Substitutions in a minibinder against a gammaproteobacterial acetyltransferase

Target acetyltransferase: MVRAVEIKEALVTYQAIHHPMEKMFTVVLDQGHEAKVTYSQQGMVLHLDYSEVPEALRGKGYGGTMMEAVLHAIEQEGFKVVPECSYIKHYMDTHKDWAHLRAS

Starting binder, 87 residues: DSREALRELKEAVLEQLEALDPKEPSKEKLDALHQTIARFAGANPSLRTARVMQVILSIFAMIDKVAKEGGDIRPEIEEIRRQLRAL

A model of the two together, with the target as the first chain:
Amino acid sequence: MVRAVEIKEALVTYQAIHHPMEKMFTVVLDQGHEAKVTYSQQGMVLHLDYSEVPEALRGKGYGGTMMEAVLHAIEQEGFKVVPECSYIKHYMDTHKDWAHLRAS
Amino acid sequence: DSREALRELKEAVLEQLEALDPKEPSKEKLDALHQTIARFAGANPSLRTARVMQVILSIFAMIDKVAKEGGDIRPEIEEIRRQLRAL
């Protein structure tokens, strides 16, 4: 019982931290590197306008890691999303599990 | 129960507002307050009445002010408390 929960939490190692004052989410990756997603806010809708994976970690799948962590945090906090960054728009278009977060 | 959810929001927000230093409000406490109201609004779409949304948007605006200018947010705190009493 505890081991199954611990394994699941270990597999979800990358968690987004929400910084409402800075209008961003950060995801601590490996070796102290950090991804970020910035937004502008209209009520309960976040317009995701920029995302960045550090250059040292590009091409290794960390873009998906960043998106899964950030979208999970957004869902838990009750926001909806307008993807304005092209990478985020493409990600959500190709990952239908997140379609319910679109504000339209 | 809708009344219980609203009562719980009022209690949590009032407690969190009381804990703020109006002249130097803590980022951590403002982040927690933001999360409290965001989660309430997300979980309770049927409770997004004009009065409830006024409180929520006032809190978002207060946090934005701190991000731009810092404190003093005493006037904003007092206005939000007044709005909460009207719920």

The site on the target comprised strand residues His18, His19, Lys23, Tyr39 and Gln41, loop residues Pro20, Met21, Glu22, Gly43, Met44, Gly78 and Phe79, and the helical Gln76 and Glu77. The starting binder faced it with its second and third helices. Nothing was measured at the bench: every structure and outcome here was computed. Each round altered the best design so far, called the reference, and was compared with it.

Round 1. D31A, A38L and D64Q were made together. In the binder's second helix, Asp31 had rested on the target's Pro20 and Ala38 on Phe79, while Asp64 in the third helix had formed a salt bridge with Lys23. The modelled interface deteriorated sharply, and the starting design remained the reference. The variant could not be placed with confidence. Losing a charge pair or crowding Phe79 could each have contributed, but the effects could not be separated.

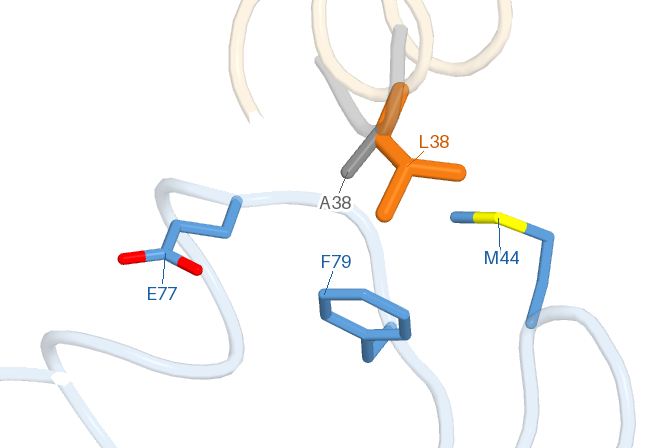
A38L overlaid on the earlier pose near Met44, Glu77 and Phe79, with the old side chain gray, the new one orange and target residues blue. In every panel, a dashed line is a polar contact in that particular model; the description keeps to bonds found in a majority of the models.

Round 2. D31E and H34Y in the second helix were combined with I63V in the third. Asp31 had touched the target's Pro20, His34 had lain against Pro20 and Phe79, and Ile63 had only grazed Met21. The modelled interface improved, and all three substitutions entered the reference. Tyr34 kept the histidine's partners, reached His18 and Gln41 as well, and hydrogen-bonded to Gln41. Glu31 stayed on Pro20, though near the like-charged Glu22, and Val63 still just brushed Met21. The tyrosine's longer reach was a plausible source of the gain, but it was not tested alone.

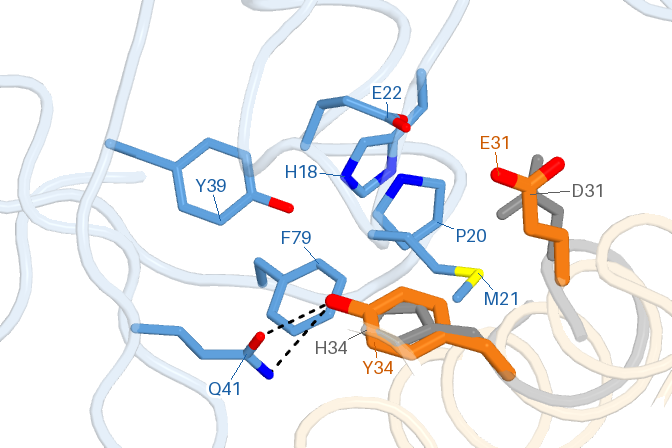
H34Y and D31E with target residues His18, Pro20, Met21, Glu22, Gln41 and Phe79.

Round 3. K27H replaced a second-helix lysine that lay against the target's Met21 and formed a salt bridge with Glu22. A large deterioration of the modelled interface followed, so Lys27 was kept. The histidine still touched Met21, but the salt bridge was gone. Being shorter and mostly uncharged at neutral pH, it was probably a poor partner for the glutamate.

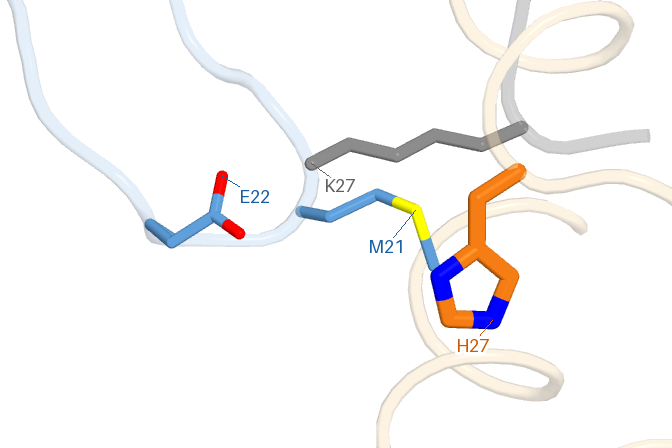
K27H beside the target's Met21 and Glu22.

Round 4. A38E put an acidic side chain where the binder's alanine had met the target's Phe79. The modelled interface deteriorated greatly, and the substitution was dropped. No reliable pose emerged. A carboxylate would be costly to bury against an aromatic ring, and the target's nearby Glu77 may have repelled it.

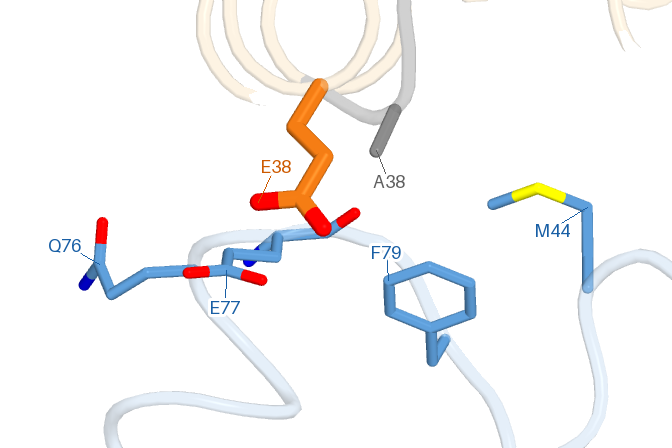
A38E overlaid on the earlier pose, with the target's Met44, Gln76, Glu77 and Phe79.

Round 5. R39F changed a second-helix arginine that made only glancing contact with the target's Gln76 and Glu77. The reference stood, as the modelled interface deteriorated severely. The phenylalanine found no lasting partner, and the binder shifted: Tyr34 gained packing and a hydrogen bond with Glu77, and Leu57 met Met44 while Phe60 lost it. The arginine's positive charge may have helped orient the binder near Glu77, although its faint contacts hardly explained so large an effect.

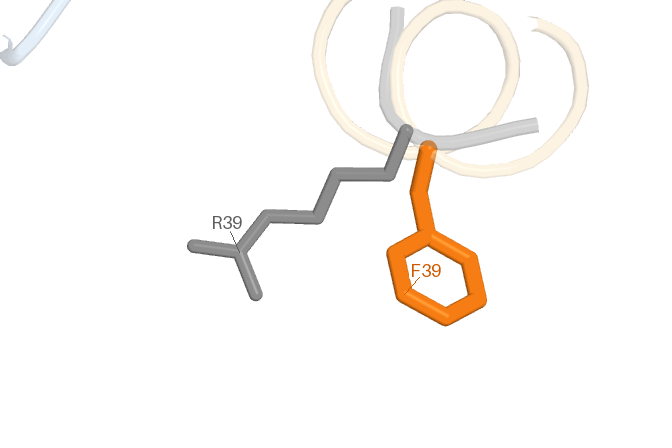
R39F, with the old binder overlaid on the new pose and no target residue near enough to draw.

Round 6. K27M exchanged the binder lysine that touched Met21 and paired with Glu22 for a neutral chain of similar length. Here the modelled interface deteriorated steeply, leaving the reference unchanged. The binder's placement became uncertain. Together with the histidine result, this suggested that packing on Met21 was insufficient and that the position needed a positive charge reaching Glu22.

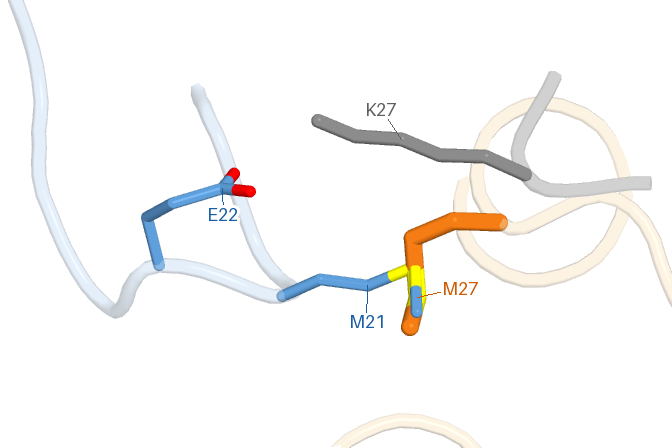
K27M overlaid on the earlier pose next to the target's Met21 and Glu22.

Round 7. A38Y, R39Y and G42T all fell in the second helix. Ala38 had sat on the target's Phe79, Arg39 had skimmed Gln76 and Glu77, and Gly42 had lightly touched Gly78. The modelled interface deteriorated by a wide margin, and none was retained. There was no trustworthy pose to inspect. Larger side chains at 38 and 42 may have held the helix off the target, but the arginine was lost too, so no single cause could be assigned.

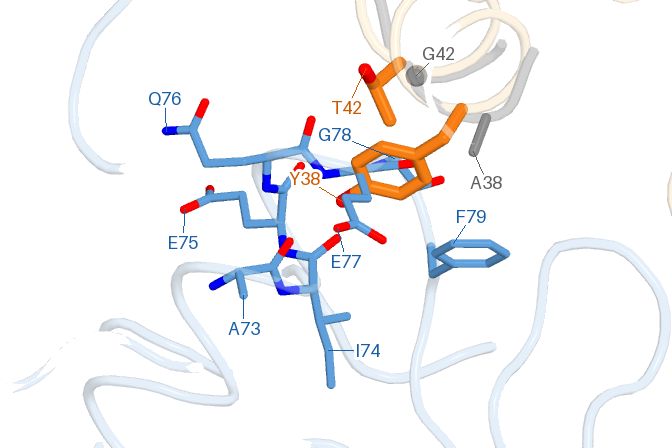
A38Y and G42T overlaid on the earlier pose, alongside target residues Ala73 through Phe79.

Round 8. E8R reversed a charge in the binder's first helix, where the glutamate had no persistent contact with the target. The modelled interface improved, and Arg8 joined the reference. The arginine made no lasting contact either, so the contacts did not explain the gain. An effect on the binder's own fold or overall charge was possible.

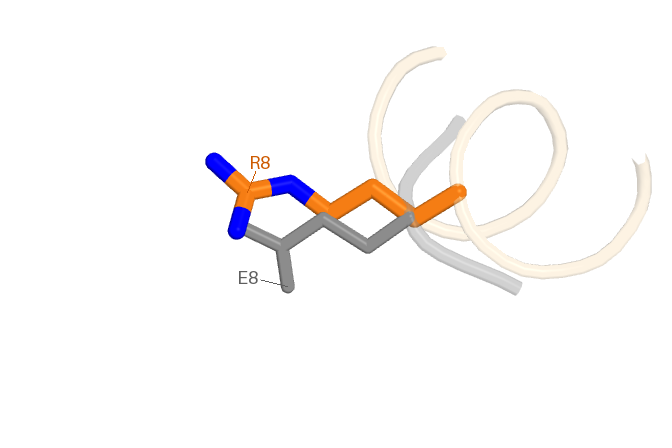
E8R, with no target residue close enough to be shown.

Round 9. L30T substituted a smaller, more polar residue for a second-helix leucine packed against the target's Met21. The result was a major deterioration of the modelled interface, and Leu30 stayed. Threonine still touched Met21, but the pose moved. Phe60 gained contact with Lys23, while the binder lost its Lys27 salt bridge to Glu22, Glu31 packing on Pro20 and Tyr34 hydrogen bond to Gln41. Leucine's nonpolar bulk probably kept these neighbours aligned, and threonine's lower helix propensity may also have mattered.

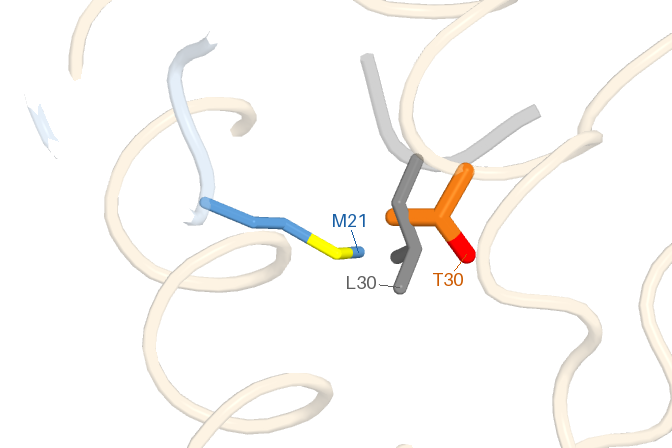
L30T against the target's Met21.

Round 10. Y34L replaced the binder tyrosine that packed against His18, Pro20, Gln41 and Phe79 and hydrogen-bonded to Gln41. The modelled interface deteriorated drastically, so the reference kept its tyrosine. The variant had no dependable pose. Leucine offers neither a flat ring nor a polar tip, and nonpolar character alone was apparently not enough.

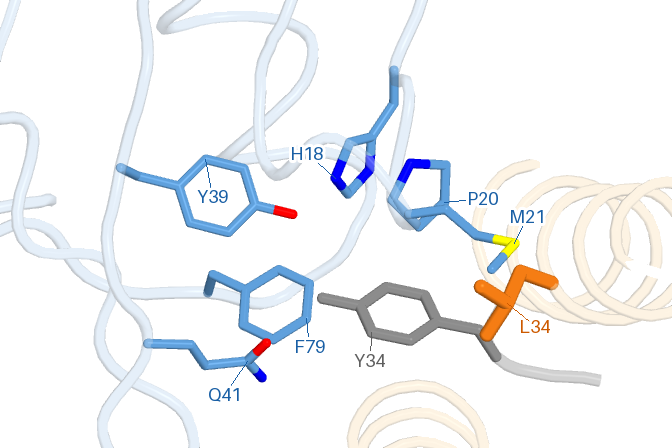
Y34L among the target's His18, Pro20, Tyr39, Gln41 and Phe79.

Round 11. Y34W put a larger ring system in place of the same tyrosine, with its packing from His18 to Phe79 and its bond to Gln41. The modelled interface deteriorated, and tryptophan was not adopted. It preserved contact with His18, Pro20 and Phe79 but lost Gln41, and the binder's Phe60 left Gly43. The indole seemed to supply much of the packing without presenting a polar group where the hydroxyl had been.

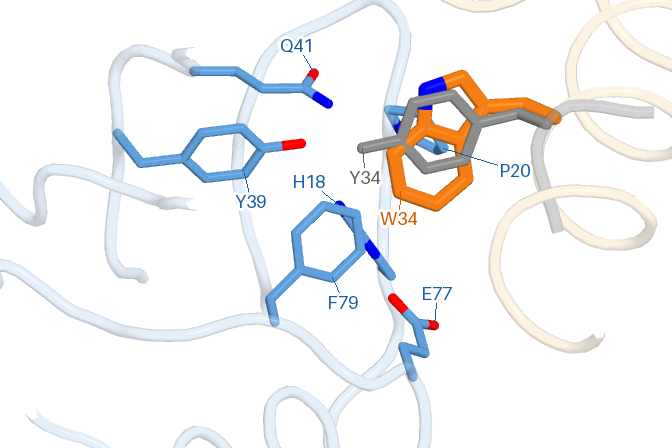
Y34W with the target's His18, Pro20, Gln41 and Phe79.

Round 12. Q16A, K27P and F60Y altered one residue in each helix. Gln16 had no regular target partner, Lys27 had engaged Met21 and Glu22, and Phe60 had packed on Gly43, Met44 and Phe79. The modelled interface deteriorated heavily, and the set was discarded. No confident placement was found. Proline removed the charge implicated earlier and could have distorted the helix, so little could be concluded about the other two substitutions.

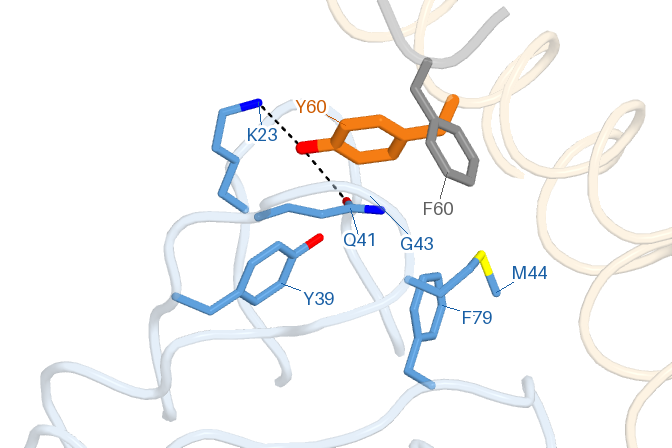
F60Y near the target's Lys23, Gln41, Gly43, Met44 and Phe79.

Round 13. Q35I replaced a second-helix glutamine that hydrogen-bonded to the target's Glu77. With this change the modelled interface improved, and the variant became the reference. Ile35 packed against His18 instead. Elsewhere, the binder's Glu31 and loop residue Arg48 gained hydrogen bonds to the backbones of Met21 and Gly78 respectively, and Ala38 met Glu77, while Ala41 lost contact with Met44. The new packing and small adjustments around it seemed to outweigh the glutamine's bond.

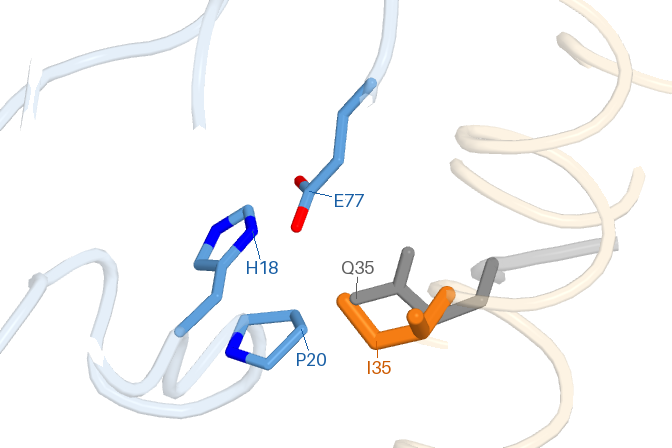
Q35I with the target's His18, Pro20 and Glu77.

Round 14. Y34F removed only the hydroxyl from the binder tyrosine, which now packed on His18, Pro20 and Phe79 and still bonded to Gln41. The modelled interface deteriorated sharply, and Tyr34 was retained. Phenylalanine kept that packing but could not make the hydrogen bond. The pose shifted, separating the binder's Ala38 from Phe79 and Phe60 from Met44. The hydroxyl thus appeared to help fix the binder's position. Tryptophan had lost the same bond at less cost, perhaps because its broader surface partly compensated.

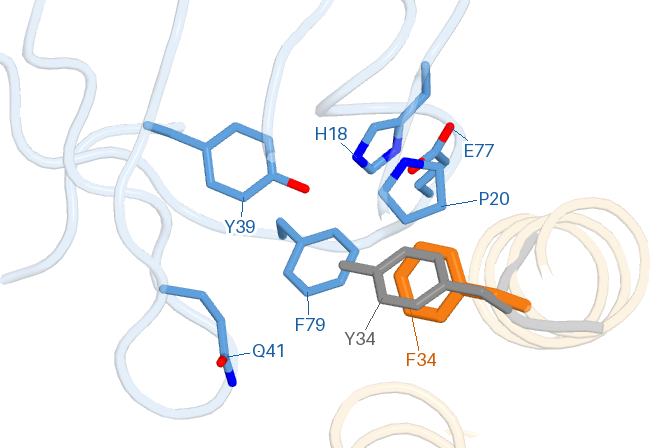
Y34F amid the target's His18, Pro20, Gln41 and Phe79.

Round 15. Y34D placed a short acidic residue where the tyrosine had covered His18, Pro20 and Phe79 and bonded to Gln41. The deterioration in the modelled interface was large, and the reference held. The binder could no longer be positioned reliably. Aspartate can accept hydrogen bonds, but it was probably too short to reach Gln41 and brought charge, with no ring, to a largely nonpolar patch.

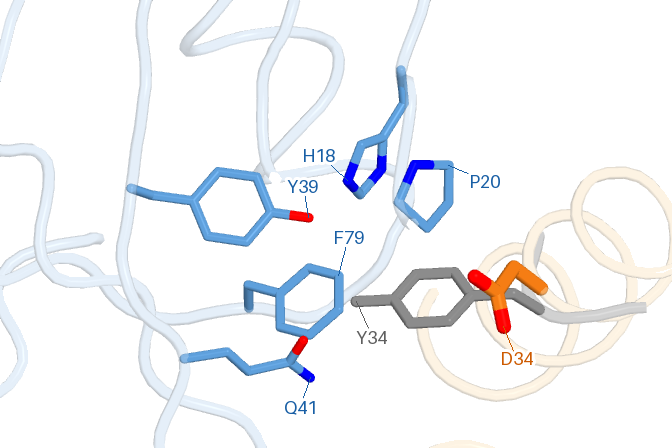
Y34D overlaid on the earlier pose, with the target's His18, Pro20, Gln41 and Phe79.

Round 16. E31K reversed the charge of a binder glutamate that packed on Pro20 and Met21, hydrogen-bonded to the Met21 backbone and lay close to Glu22. The modelled interface deteriorated, so Glu31 remained. Lysine kept Pro20 but bonded to the His18 backbone instead. The binder also lost the Lys27 salt bridge to Glu22, Met53 packing on Met44 and Leu57 packing on Gly43. Relieving the like-charge pairing apparently did not repay these losses, and the new lysine may have repelled Lys27 one turn away.

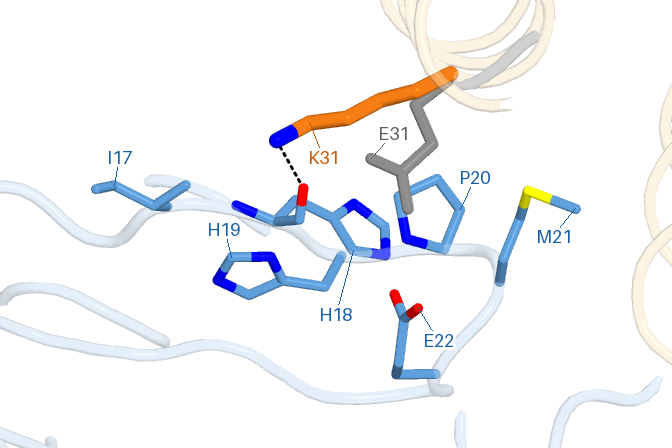
E31K beside target residues Ile17 through Glu22.

The best design was that of round 13, carrying E8R, D31E, H34Y, Q35I and I63V. Its modelled interface was confidently predicted and greatly improved over the start.

Final binder: DSREALRRLKEAVLEQLEALDPKEPSKEKLEALYITIARFAGANPSLRTARVMQVILSIFAMVDKVAKEGGDIRPEIEEIRRQLRAL

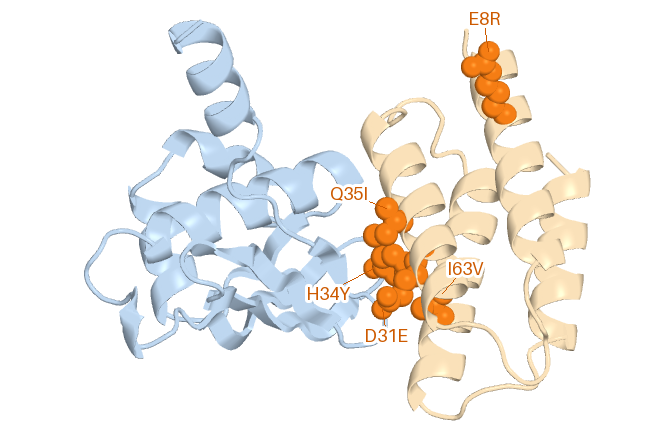
The final complex, with the target pale blue, the binder pale orange and side chains differing from the start as orange spheres.

The predictions favored a binder anchored by its second helix. Position 34 preferred tyrosine, with a ring against the target's His18, Pro20 and Phe79 and a hydroxyl reaching Gln41. Position 27 preferred lysine paired with Glu22, position 30 leucine on Met21, and position 35 isoleucine on His18. Glutamate at 31, bonded to the Met21 backbone, was favored over lysine. Ala38 and Arg39 were best left alone, and Arg8 helped for reasons unseen. The third helix supplied Met53, Leu57 and Phe60 across Gly43, Met44 and Phe79, Val66 and Ala67 on Met21, and Asp64 paired with Lys23, though none of these was tested singly. The models argued against removing the charge at 27, putting a small polar residue at 30, giving up the ring or hydroxyl at 34, and placing an acid at 38, where added bulk was also suspect.